Scientist: How does a nanobody grip a site that mixes greasy helical side chains with polar strands and loops? The target is a SnoaL-like domain-containing protein from Gammaproteobacteria.

Target sequence: MDIEFAKNFSEEWIAAWNCHDIEQIISHYAAELEFTSPLIVARYADPDGTIYSREKLREYFLIGLTNNPALVFKLKQLLLGVNSLTLYYQNARGGETAECFEFNQNNKVIRSVSCYSF

Starting nanobody: QVQLQESGGGLVAAGGSLRLSCAASGNTSSIKRMGWYRQAPGKERELVASINTDGTTLYADSVKGRFTISRDNAKNTVYLAMASLKPEDTAVYYCAAGEEIPLAGGWYFSPDRTYWGQGTQVTVSS

The two are predicted to dock like this:
Amino acid sequence: MDIEFAKNFSEEWIAAWNCHDIEQIISHYAAELEFTSPLIVARYADPDGTIYSREKLREYFLIGLTNNPALVFKLKQLLLGVNSLTLYYQNARGGETAECFEFNQNNKVIRSVSCYSF
Amino acid sequence: QVQLQESGGGLVAAGGSLRLSCAASGNTSSIKRMGWYRQAPGKERELVASINTDGTTLYADSVKGRFTISRDNAKNTVYLAMASLKPEDTAVYYCAAGEEIPLAGGWYFSPDRTYWGQGTQVTVSS
């Protein structure tokens, strides 16, 4: 993983969420992707817990922004992997999230996994 | 085994009210959270509201202020009072009951330990 890309992505992604800018947030994602979260399981009673399109992901993220108008993420650490990275940050509910991202050749997210503190 | 019996669905005009109920029977000692999901034609099932034995509630934003969830622990029965109904509320409503897990600062149904009712149709005419 290119370190300069990873730093720029982390700053842009966090800033987009903190500006509540749904278009800037979703611009990081490929049209077809896999986004997996235990909150998707809880919301939809779907044991797969995965959203497969950017259009559906936009709707899902917009619900999160609407429900949390004071949302602010505080980045704690950037971790690098193979064609991947993880953002560890303080989430809007006072806990921590590890958000894992995998990228395609165009530097768009094709796979993401959200993990939450308990 | 836990069995869930839903009642109270039906046809109602927009702006109207309905009250759903769901009684749990069988081995109910593990039931901590009860609530309702709904599924409209061609859409995914989604959480509507839930409540635990301590009275802690969770509502979908689309129903806040219009729906009220309540529970009688002695009867193992959950109720959903639905007011100001809209055509968009048309769906099959499924009772859910089971254990809960903590996630993202809240309490949600445990995926592996949730029982489901057969569903009751709610239709809101325009």

Colleague: Nonpolar surfaces need a close fit, and buried polar groups need partners. Numbering is sequential along each chain, not by antibody convention. All structures and binding effects here are computed, not measured.

Scientist: What does Y108T do in the binder's CDR3 loop?

Colleague: Predicted affinity is lower. The tyrosine rests on target L39 and A42, which threonine may be too short to reach. The variant has no reliable pose.

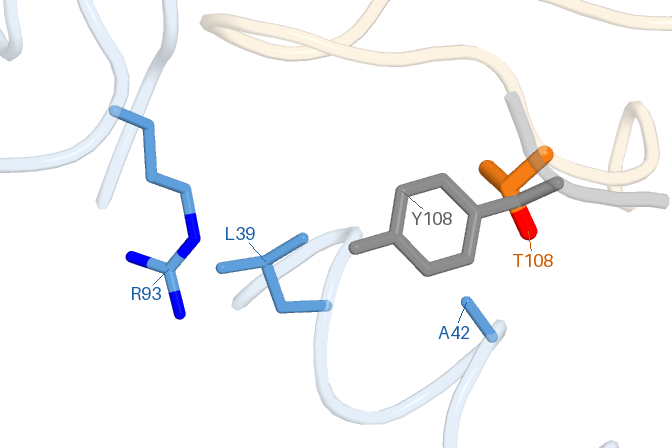
Y108T near target L39, A42 and R93, with the old side chain gray, the new orange and the target blue. The close-ups each come from a single predicted structure, whose polar contacts are dashed; the description keeps to bonds found in a majority of the models.

Scientist: And L103P, in the same loop?

Colleague: It is predicted to bind worse. Leucine covers target P38 and L39; proline has less reach and restricts the backbone, though its placement is uncertain.

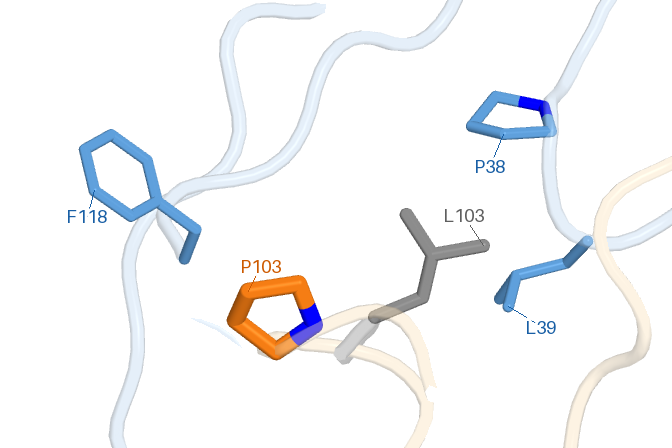
L103P, overlaid on the earlier pose, near target P38, L39 and F118.

Scientist: What if L103P comes with P111M?

Colleague: Predicted affinity is again lower. The binder's P111 sits against target V41. With no trustworthy pose, and L103P already unfavorable alone, methionine's effect is unclear.

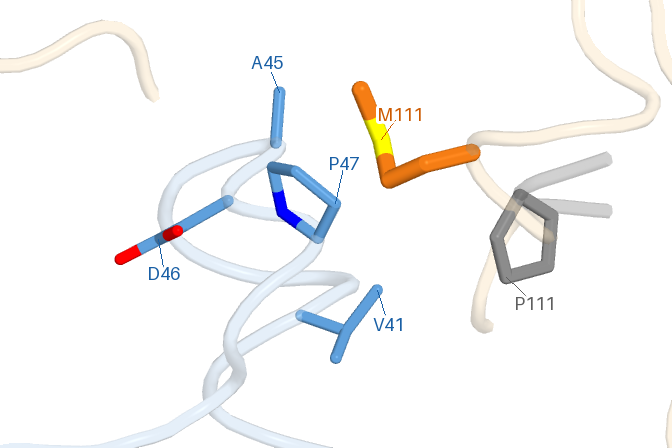
P111M near target V41, A45, D46 and P47.

Scientist: How about G105S with Y108H?

Colleague: The pair is predicted to bind worse. Glycine only grazes target R93, while histidine puts a smaller, more polar ring where tyrosine meets target L39 and A42. The pose is uncertain, and either could be responsible.

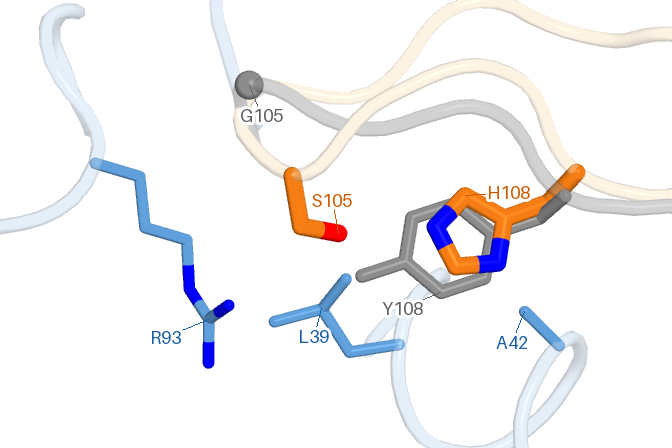
Y108H and G105S near target L39, A42 and R93.

Scientist: A104V with G105Q?

Colleague: Lower predicted affinity. Alanine lies against target L39 and Y116, its backbone hydrogen-bonding to target R93. Two larger residues might crowd this turn, but there is no dependable structure to check.

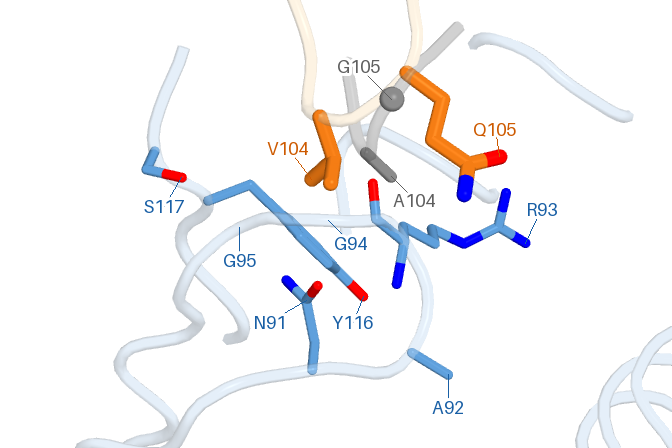
A104V and G105Q near target N91, R93, Y116 and S117.

Scientist: What about P102L with A104Q?

Colleague: This variant is predicted to bind worse. It replaces the proline resting on target F118 and lengthens the side chain beside target Y116. Neither new residue can be placed reliably.

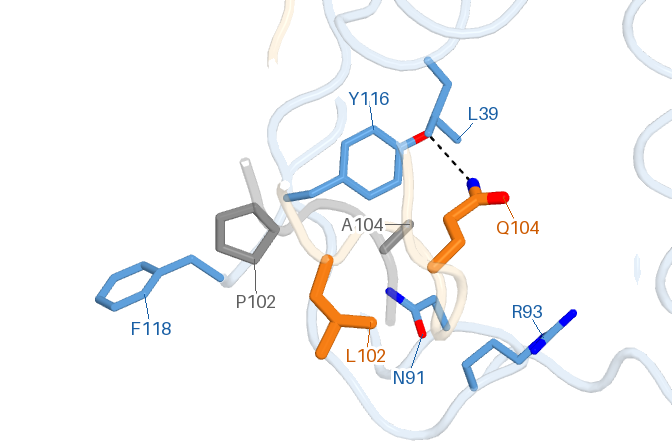
A104Q and P102L near target L39, N91, R93, Y116 and F118.

Scientist: And P102I alone?

Colleague: Predicted affinity is lower, so the starting nanobody remains the best design so far. Isoleucine could in principle cover target F118 as proline does, but the pose is doubtful and the contacts offer no explanation.

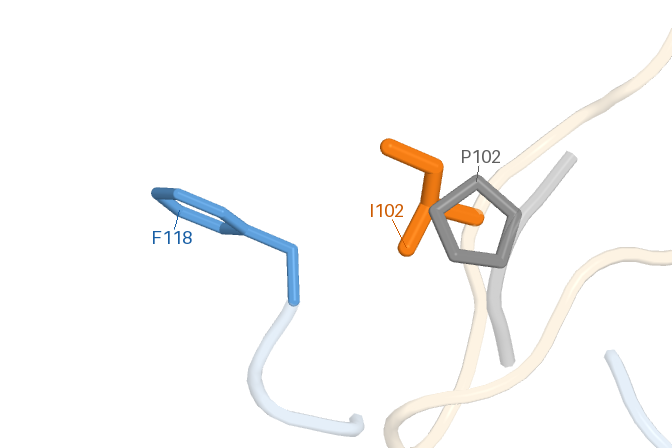
P102I beside target F118.

Scientist: What happens with A104N?

Colleague: Predicted affinity is higher, and this becomes the best design so far. Asparagine keeps the contact with target Y116, hydrogen-bonds to target N91 and pairs backbones with target S117, replacing alanine's contacts with target L39 and R93. Its short amide seems suited to this polar patch. The binder's framework R45 also gains a hydrogen bond to the backbone of target A45.

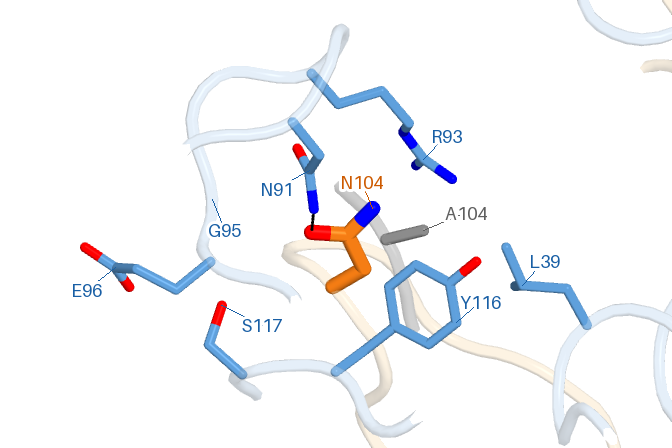
A104N near target N91, R93, Y116 and S117.

Scientist: Building on that, L103P with N104R?

Colleague: Predicted affinity is much lower, with no credible pose. Leucine's packing on target P38, L39 and Y116 and asparagine's hydrogen bonds are both at stake, and arginine may be too long here.

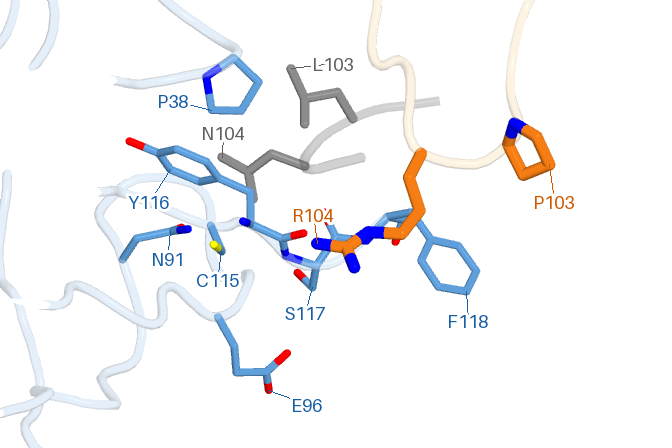
N104R and L103P, overlaid on the earlier pose, near target P38, N91, Y116 and S117.

Scientist: And a round with L103I and P111I?

Colleague: It is predicted to bind far better, and both carry forward. The binder's I103 meets target P38, L39 and Y116, as leucine does, while its I111 extends proline's contact with target V41 to A45. Binder Y108 gains packing on target L39 but loses a hydrogen bond to target R93. Binder R45 loses its new bond, and binder E44 leaves target Y44. A closer nonpolar fit plausibly outweighs these losses, though neither substitution is isolated.

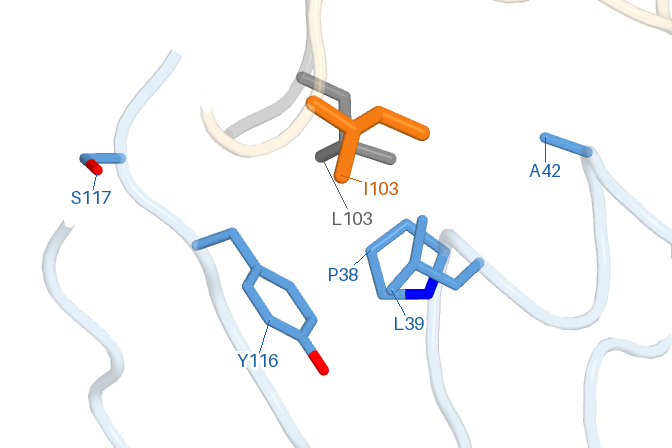
L103I near target P38, L39, A42 and Y116.

Scientist: Next, N104H with Y108R?

Colleague: Much lower predicted affinity, and no convincing pose. Histidine may not reproduce the amide's bond to target N91, and arginine brings charge to the nonpolar target L39 and A42.

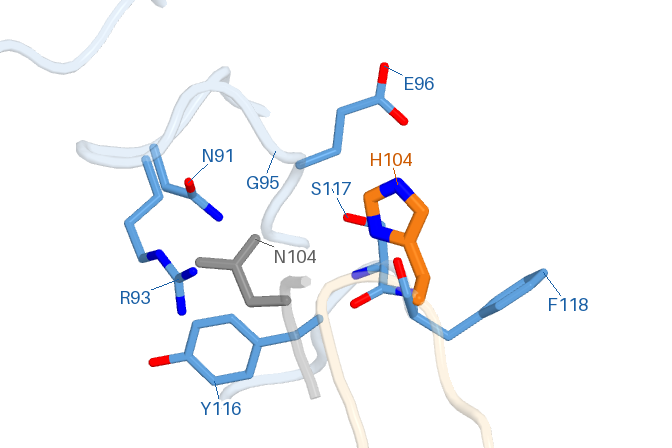
N104H, overlaid on the earlier pose, near target N91, Y116 and S117.

Scientist: What do Y108W and I111F give?

Colleague: A design predicted to bind far worse. Tyrosine and isoleucine already cover target L39, A42, V41 and A45. Bulkier rings may not fit along this helix, although the placement is too uncertain to tell.

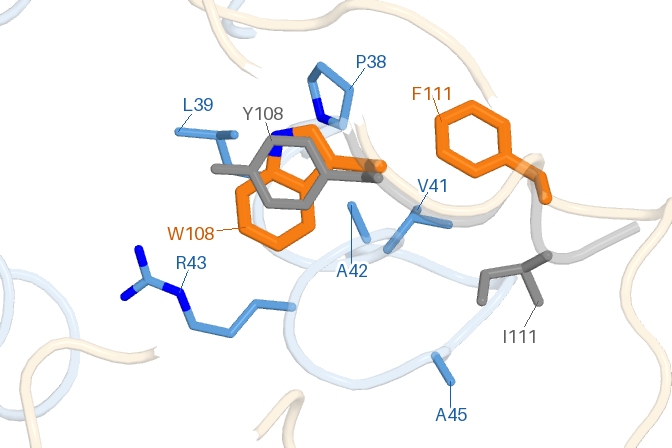
I111F and Y108W near target L39, V41, A42 and A45.

Scientist: And I103L with Y108F?

Colleague: Predicted affinity is lower. Leucine still meets target P38, L39 and Y116, and phenylalanine still meets target L39 and A42, but the binder's framework E44 loses a salt bridge to target K56. Branching or the missing hydroxyl could matter; the local contacts don't settle it.

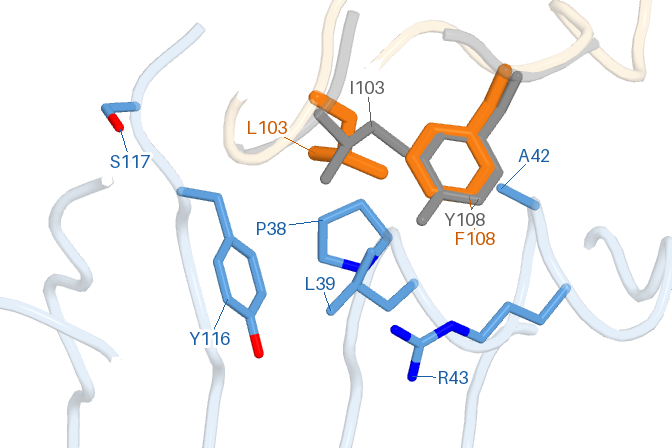
I103L and Y108F near target P38, L39, A42 and Y116.

Scientist: What does G105P do?

Colleague: It is predicted to bind much worse and cannot be positioned with confidence. Glycine only brushes target R93, S117 and F118, so its value may lie in backbone shapes that proline cannot adopt.

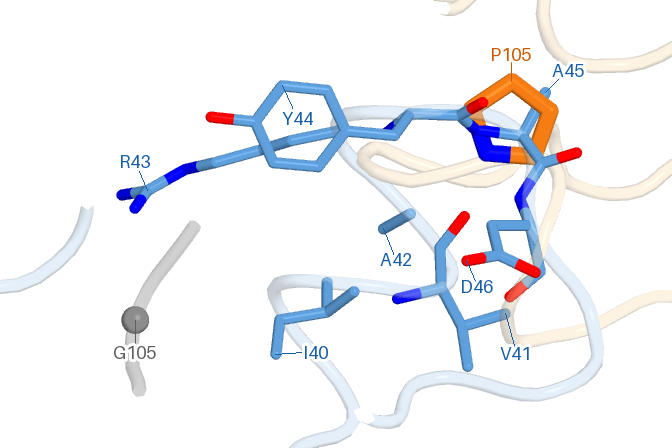
G105P, overlaid on the earlier pose, with target I40 through D46.

Scientist: How does P102R with G106L fare?

Colleague: Predicted affinity is higher, making this the best design so far. Arginine keeps proline's contact with target F118, and leucine packs against target R93, which glycine scarcely reaches. Arginine can lie along an aromatic ring, and leucine can cover an arginine's hydrocarbon stem, so either could contribute.

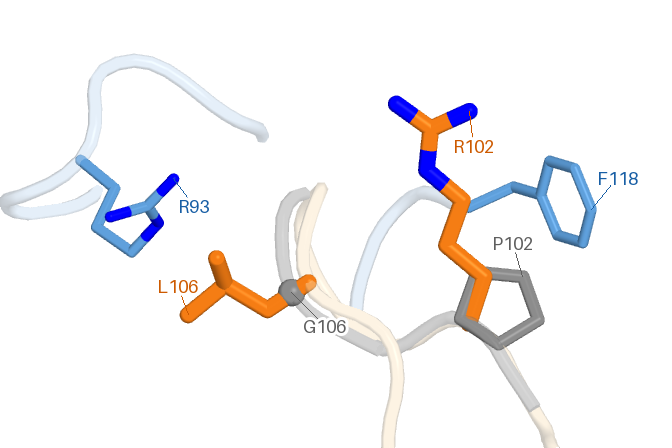
P102R and G106L beside target R93 and F118.

Scientist: From there, R102D with N104G?

Colleague: That pair is predicted to bind far worse. Aspartate hardly reaches target F118. Glycine gives up asparagine's hydrogen bonds to target N91, R93 and S117, along with its packing on target R93 and Y116. The binder's framework D61 also loses a hydrogen bond to target N67. Both shorter residues probably leave useful surface uncovered.

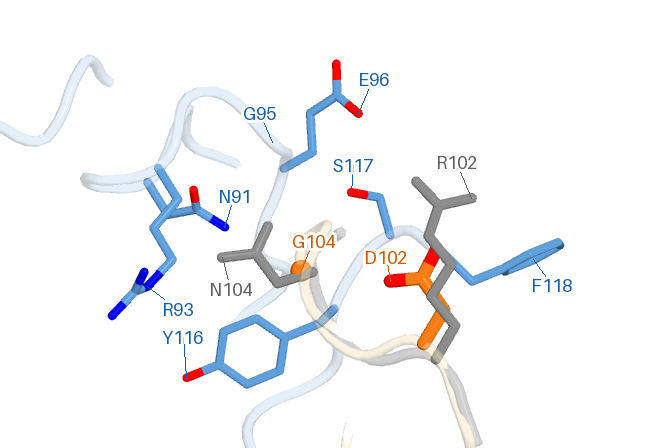
N104G and R102D near target N91, R93, Y116, S117 and F118.

Scientist: Which design is best overall?

Colleague: The one carrying P102R, L103I, A104N, G106L and P111I. It is predicted to bind far better than the start, with a confidently modelled interface.

Final nanobody: QVQLQESGGGLVAAGGSLRLSCAASGNTSSIKRMGWYRQAPGKERELVASINTDGTTLYADSVKGRFTISRDNAKNTVYLAMASLKPEDTAVYYCAAGEEIRINGLWYFSIDRTYWGQGTQVTVSS

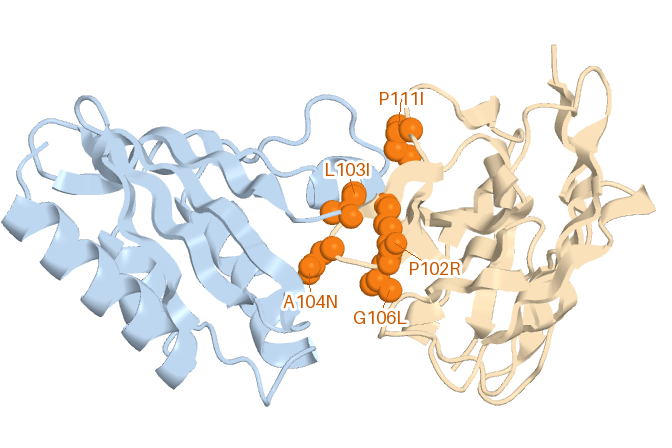
The final complex, target pale blue and binder pale orange, with side chains that differ from the start as orange spheres.

Scientist: So what does this target want from a binder?

Colleague: The predictions favor medium-sized nonpolar side chains on its helical patch: isoleucine at binder 103 against target P38, L39 and Y116, and at binder 111 against target V41 and A45. Tyrosine at binder 108 covers target L39 and A42.

The polar patch favors a short amide, binder N104, bonding to target N91, beside a flexible binder G105 whose backbone pairs with target F118. Binder R102 and L106, supported only as a pair, cover target F118 and R93. In the framework, binder Y37, E46, L47 and W116 hold target A42 through A45, and binder D61 meets target N67.

The predictions argue against proline at binder 103 or 105, isoleucine at 102 and threonine at 108. More tentatively, since these substitutions come in pairs, they disfavor enlarging the side chains at binder 108 and 111 or shrinking those at 102 and 104.